# Changing a minibinder's interface with a sigma factor-like protein

The target was a sigma factor-like helix-turn-helix DNA-binding protein from Anaerotignum sp., possibly a single domain of it.

Target sequence: MKGKLDSDKGRMKVRLLDWGCAMERCVWKQEEMKKLMKLREEQKNLIKENDSAAVGKILEEIERRYEGEMEKLQAELVGLLEKKAETDEMLKALTEDEREFVELRFEKGYGFDYIGLQLHMSRATVFRLQDRTLEKLMQMEKDETT

Starting 68-residue minibinder: MSEEEERFFNRHLTFLEEADEDDSDFIFVEFLKSVRDTLKNRVSKEELKSLLKYLVNFYLEIKAKRKR

Backbone model:
């Protein structure tokens, strides 16, 4: 049990780290989409400057590639939002202390001594708070899949 | 690399530097995957390789300090 629980704790920590930076990653994905839109327009304008009979076929290839890449970016963005929303739902069951710990540790990235100062807890108490919080979240994750 | 990308990178380095947990190796490997996946379309292939190599060396230095 302890060995499996420690492995599951690691996975939950990664899930919380991903949650903590999810909105930043969404913004970056949207920036990628904007850059792709600009690239598409630049390529089309460059090709249209030619009076070749091949222009139409090349424009179709530019559109096909753009559509493929945009669909991929959109799916990635939706995936980020869906994963964040799933974790947000889990975090609603936390007490105020547990939620603040998760935000300080996994969203802000602070260390345990600093978190202890913020929460008015010893380092040992913060570790126990982490373990309790992770165990609660892991149980909720099991209930989602069962 | 943009300022947002640097903050993402530095947040994870700060987290790892403060980590003193049995599962730090697992978290580090997942962090490497996250950096690769997040940055693969934002930086050049050579930049990404250099960043990943830097992260590995940084992590190994942290582990060496903990054993002293």

The site was mostly helical, running along the target from Lys9 to Glu32 and taking in a second region around Arg105 and Phe106. It mixed nonpolar residues, such as Val14, Leu17, Cys21 and Trp28, with charged ones. The binder faced it with two helices and their adjoining loops.

All structures and shifts in binding were computed, and none was checked by experiment. Each mutant was compared with the baseline, the best design up to that point.

## F15V

F15V left predicted binding about the same. In the binder's first helix, Val15 touched the target's Leu17, Arg105 and Phe106, as Phe15 had, so a smaller hydrophobic group apparently sufficed in this setting. The starting design remained the baseline.

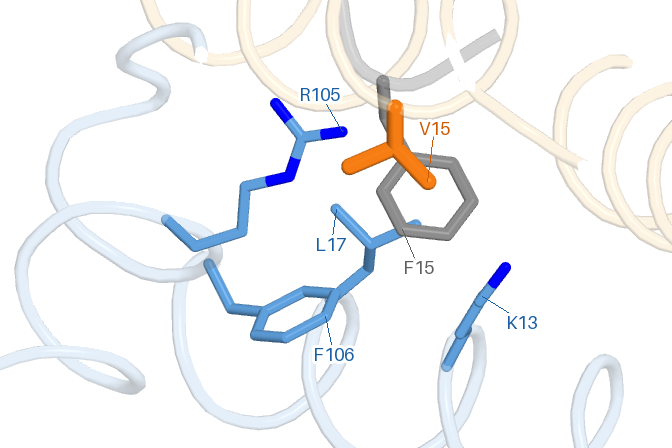
F15V near target Leu17, Arg105 and Phe106, with the old binder overlaid on the new pose; in close-ups, old side chains are gray, new ones orange and target residues blue. Throughout, dashed lines are the polar contacts of just the one model drawn; the description keeps to bonds found in a majority of the models.

## F15Y/D23R

F15Y/D23R was predicted to bind more weakly and was dropped. No reliable pose emerged. The binder's loop residue Asp23 had formed a salt bridge with target Lys13, which arginine would probably repel, although the hydroxyl added at position 15 may also have mattered.

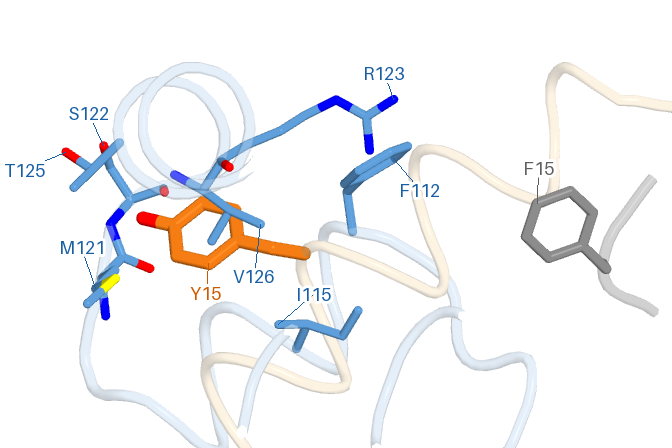
F15Y, with the mutant overlaid on the earlier pose, and target residues including Phe112, Ile115 and Arg123.

## F26Y/T38I

F26Y/T38I outperformed the baseline in silico by a wide margin and replaced it. In the binder's second helix, Tyr26 kept phenylalanine's contacts with target Gly10, Arg11 and Val14. Ile38 traded threonine's hydrogen bond to target Arg25 for packing against it, and still touched target Trp28. Tyrosine may suit a partly polar surface, and isoleucine the aliphatic stem of arginine, but neither change was tested alone.

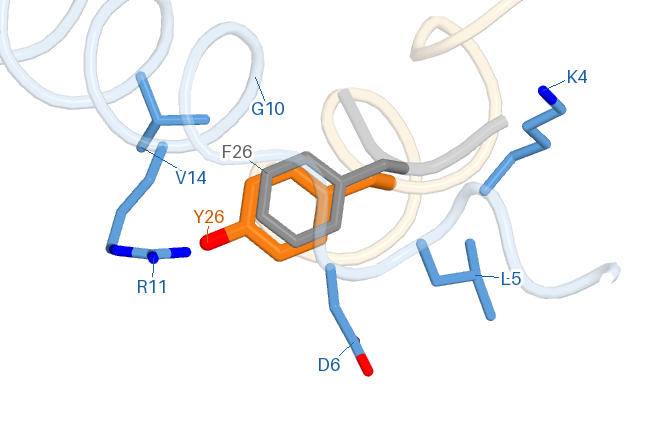
F26Y with target residues including Gly10, Arg11 and Val14.

## H12K/F15I

H12K/F15I was expected to reduce affinity sharply and was discarded. Binder His12 had only grazed target Leu17 and Cys21, whereas Phe15 had packed closely and made a backbone hydrogen bond to target Arg105. With the mutant's placement uncertain, the loss could not be assigned to either change.

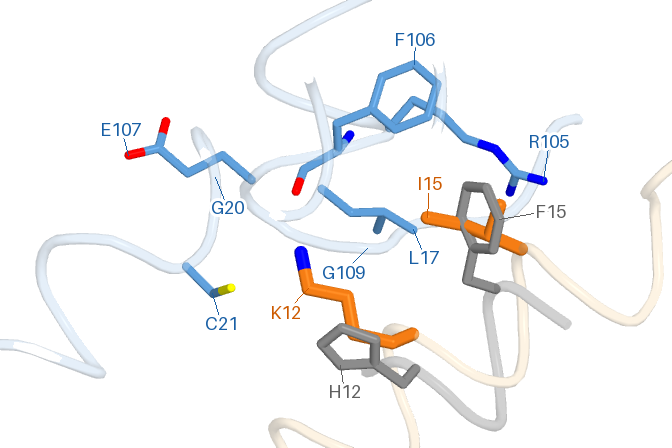
H12K/F15I with target residues including Leu17, Cys21, Arg105 and Phe106.

## E4D/R42K

E4D/R42K was predicted to bind far more weakly and was not kept. The binder shifted on the target. Its Asp4 lay against target Trp28, whereas Glu4 had sat near the like-charged target Glu31. Binder Arg42 had packed on Trp28 and formed a salt bridge with Glu31, while Lys42 touched target Glu32 instead. Preserving charge evidently did not preserve geometry.

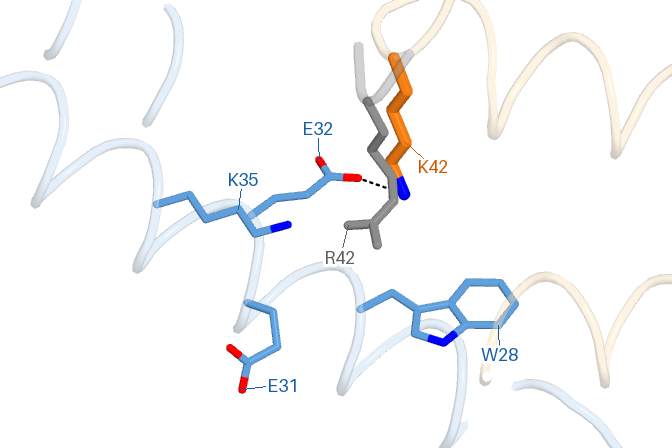
R42K with target Trp28, Glu31, Glu32 and Lys35.

## F8D/E18A

F8D/E18A underperformed badly in silico and was rejected. No dependable pose was found. Aspartate put a charge where binder Phe8 had covered target Cys21 and Trp28. Alanine removed the carboxylate through which binder Glu18 had paired with target Arg123. Either could have been costly.

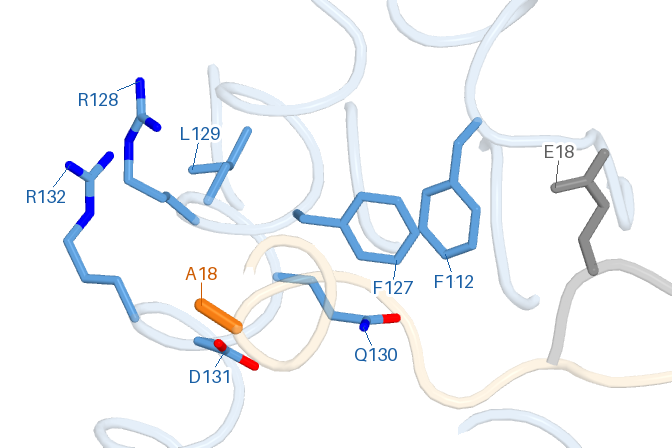
E18A, with the mutant overlaid on the earlier pose, and target residues including Phe112, Phe127 and Gln130.

## D20E

D20E was expected to enhance affinity and became the baseline. In the loop between the binder's helices, Asp20 had hardly reached target Lys13. Glu20 formed a salt bridge with it, packed against target Phe127 and hydrogen-bonded to target Gln130. One extra methylene seemingly provided enough reach to outweigh the nearby negative charge of target Asp131.

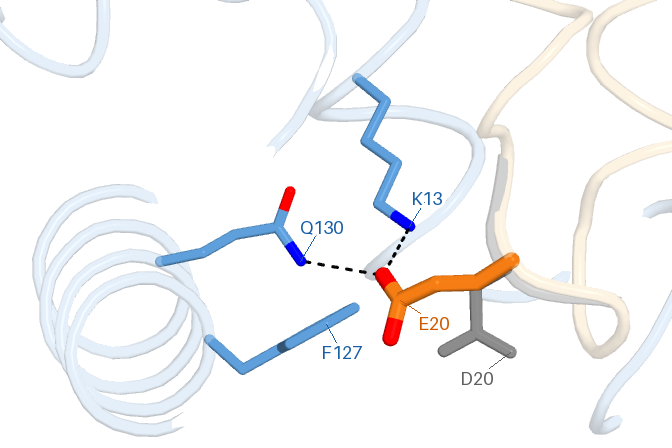
D20E with target Lys13, Phe127 and Gln130.

## I27L

I27L was predicted to bind much more weakly, so Ile27 stayed. This second-helix residue had rested against target Lys13, and the mutant could not be placed with confidence. Leucine matches isoleucine in size but branches farther from the backbone, suggesting that shape mattered here.

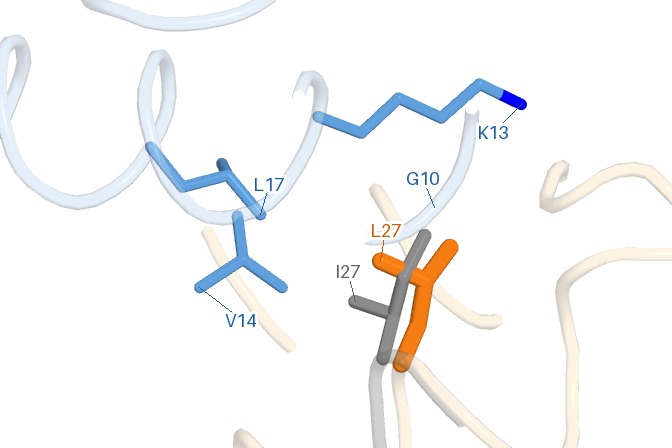
I27L with target Gly10, Lys13, Val14 and Leu17.

## F8W/R42I

F8W/R42I fell far short of the baseline in silico and was set aside. Binder Trp8 still touched target Cys21 and Trp28, and Ile42 touched target Glu32, as Arg42 had in this baseline. Binder Glu4 lost its contact with Trp28. Crowding by the larger ring or the loss of a positive charge beside target acids might have been responsible, but the contacts did not settle it.

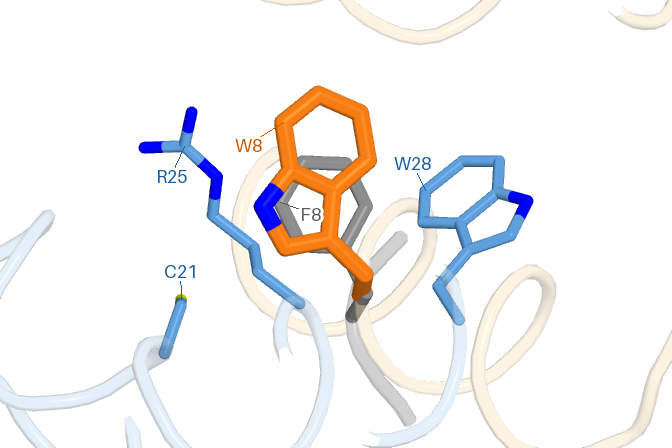
F8W with target Cys21, Arg25 and Trp28.

## R11H/F15I

R11H/F15I was expected to reduce affinity greatly and was not adopted. Its pose was unresolved. Binder Arg11 had linked the two regions of the site, forming a salt bridge with target Glu24 and a hydrogen bond to the backbone of target Glu107. Histidine, shorter and mostly neutral, probably could not do both, though Phe15 was lost at the same time.

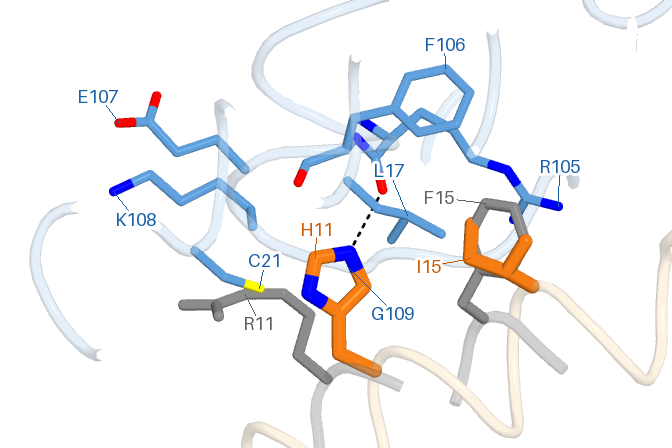
R11H/F15I with target residues including Leu17, Cys21, Phe106 and Glu107.

## T14V

T14V underperformed in silico, and Thr14 was retained. Both threonine and valine merely brushed target Gly109 from the binder's first helix, so the contacts offered no explanation for the cost of replacing a hydroxyl with a methyl.

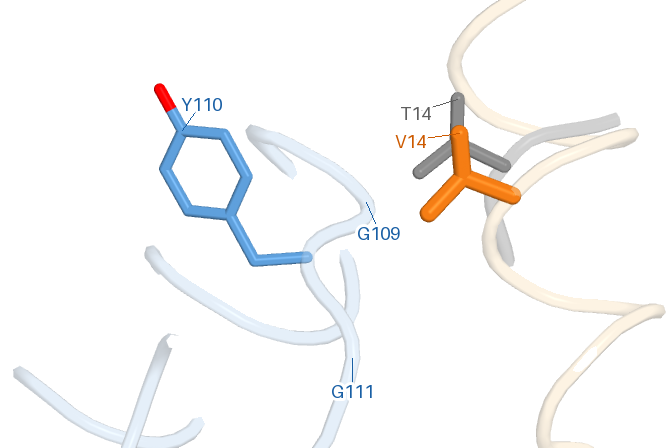
T14V with target Gly109, Tyr110 and Gly111.

## F15I

F15I alone was predicted to bind more weakly and was dropped. Binder Ile15 still met target Leu17, Arg105 and Phe106. However, the backbone hydrogen bonds from binder positions 15 and 18 to Arg105 disappeared, as did the bridge from binder Glu20 to target Lys13, although binder Glu18 gained a salt bridge with Arg105. Phenylalanine may have seated these neighbors better. Since valine had been tolerated in the starting design, an aromatic ring was not a universal requirement.

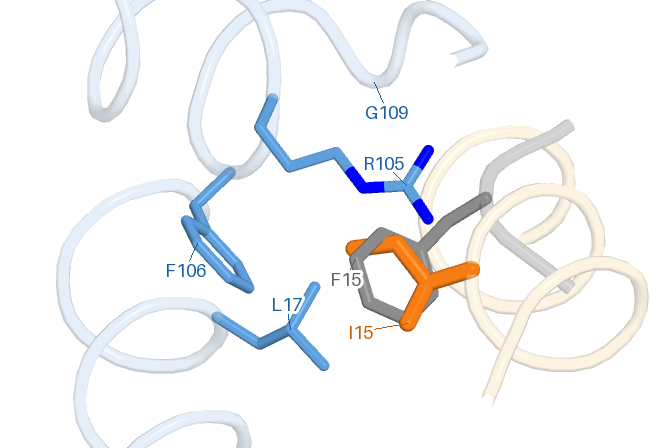
F15I with target Leu17, Arg105, Phe106 and Gly109.

## R11K/I38G

R11K/I38G performed about as well as the baseline in silico and did not replace it. Binder Lys11 preserved arginine's salt bridge with target Glu24 and its hydrogen bond to the backbone of target Glu107. Gly38 gave up most of isoleucine's packing, but neighboring binder Leu39 met target Trp28, perhaps compensating.

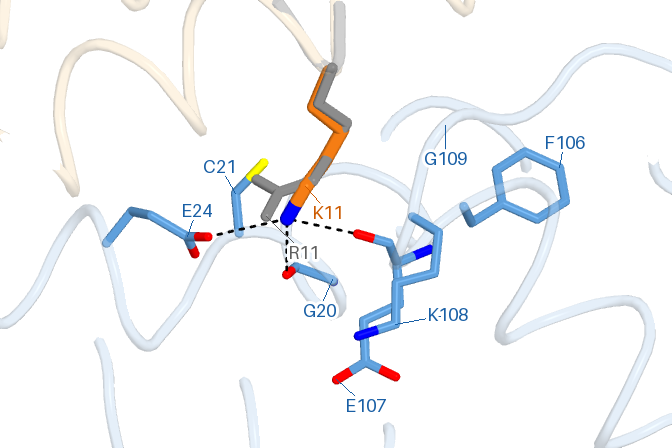
R11K with target residues including Gly20, Cys21, Glu24 and Glu107.

## E5N

E5N was expected to reduce affinity and was not kept. Near the start of the binder's first helix, Asn5 lay against target Trp28 as Glu5 had, and even added a hydrogen bond to it. The contacts therefore did not explain the loss, though asparagine's lower helix propensity might have contributed.

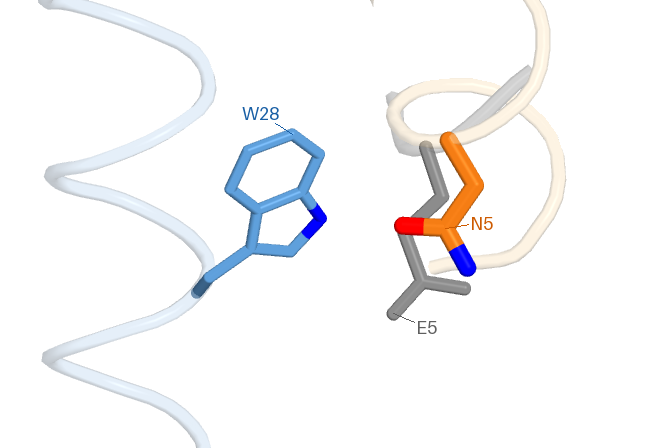
E5N with target Trp28.

## E4S/D22S

E4S/D22S was predicted to bind more tightly and became the baseline. Binder Glu4 had packed against target Glu24 and Trp28, whereas Ser4 kept the Trp28 contact and added a hydrogen bond to it. In the binder's loop, Asp22 had lacked a stable partner, and Ser22 just grazed target Asp6. Both changes removed negative charge near target acids, a plausible benefit that could not be credited to either alone.

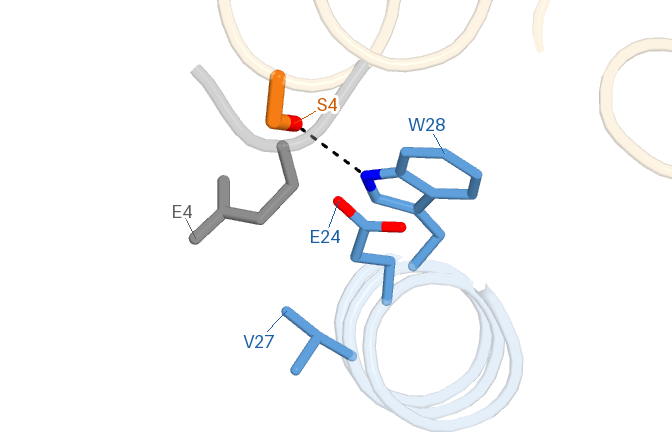
E4S with target Glu24, Val27 and Trp28.

## E6K/T14V

E6K/T14V was expected to leave affinity essentially unchanged, and the baseline stood. Binder position 6 had no lasting target contact with either side chain, and Val14 again only brushed target Gly109. Lys6 or the newer background may have offset valine's earlier cost, but the contacts did not show how.

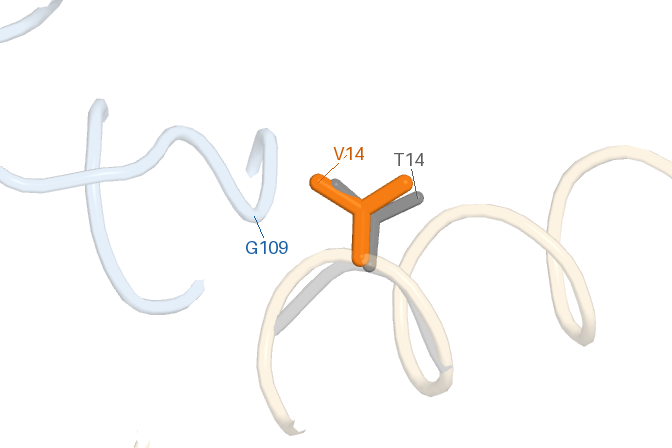
T14V with target Gly109.

## R11K/I38G

R11K/I38G, now added to the baseline carrying E4S/D22S, outperformed it in silico and was carried forward. Binder Lys11 packed against target Glu107 and Lys108 but lost arginine's salt bridge and hydrogen bond. Binder Arg7 took over the bridge to target Glu24, and binder His12 settled against target Cys21. Gly38 only skimmed target Arg25, Trp28 and Glu32. The same pair had been neutral before, suggesting that its value depended on the surrounding residues.

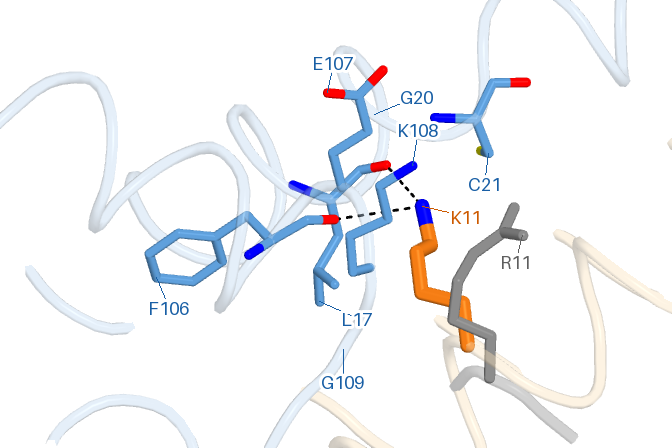
R11K with target residues including Cys21, Glu107 and Lys108.

## T14V/I27L

T14V/I27L was predicted to bind far more weakly and was rejected. Binder Ile27 had contacted target Lys13 and Val14, but Leu27 kept only Lys13. Binder Thr14 had packed against target Gly109, whereas valine touched that region only lightly. Leucine was the likelier cause, given its large effect alone, though valine may have contributed.

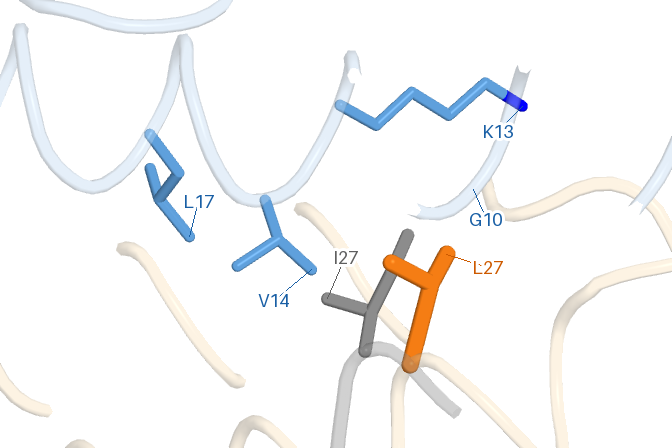
I27L with target Gly10, Lys13, Val14 and Leu17.

## The best design and what the predictions favor

The best design carried E4S/R11K/D20E/D22S/F26Y/T38G. It far outperformed the starting design in silico, with a confidently modelled interface.

Final sequence: MSESEERFFNKHLTFLEEAEESDSDYIFVEFLKSVRDGLKNRVSKEELKSLLKYLVNFYLEIKAKRKR

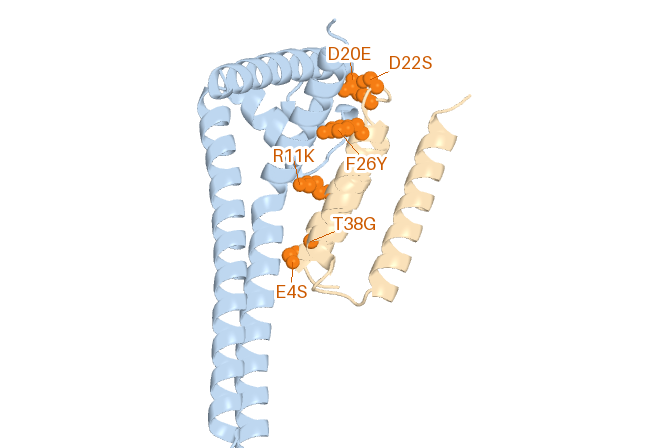
The final complex, with the target pale blue, the binder pale orange and side chains that differ from the start as orange spheres.

The predictions favored a hydrophobic center on the binder: Phe8 against target Cys21 and Trp28, Phe15 against target Leu17, Arg105 and Phe106, and Tyr26 and Ile27 around target Val14. The clearest preferences were for isoleucine over leucine at position 27 and phenylalanine over isoleucine at position 15.

Around that center, they favored complementary charges with enough reach. Binder Glu20 and Asp23 paired with target Lys13, and binder Glu18 with target Arg123, while binder Arg7 and Arg42 met target Glu24 and Glu31. Binder position 11 accepted a long, basic side chain, positions 4 and 22 did well together as neutral serines, and position 38 needed no bulk.

The single changes to avoid were I27L, F15I, E5N and, less consistently, T14V. Replacing binder Phe8, Glu18, Asp23 or Arg42, or putting histidine at position 11, was also disfavored, though only in paired changes that left the individual costs uncertain.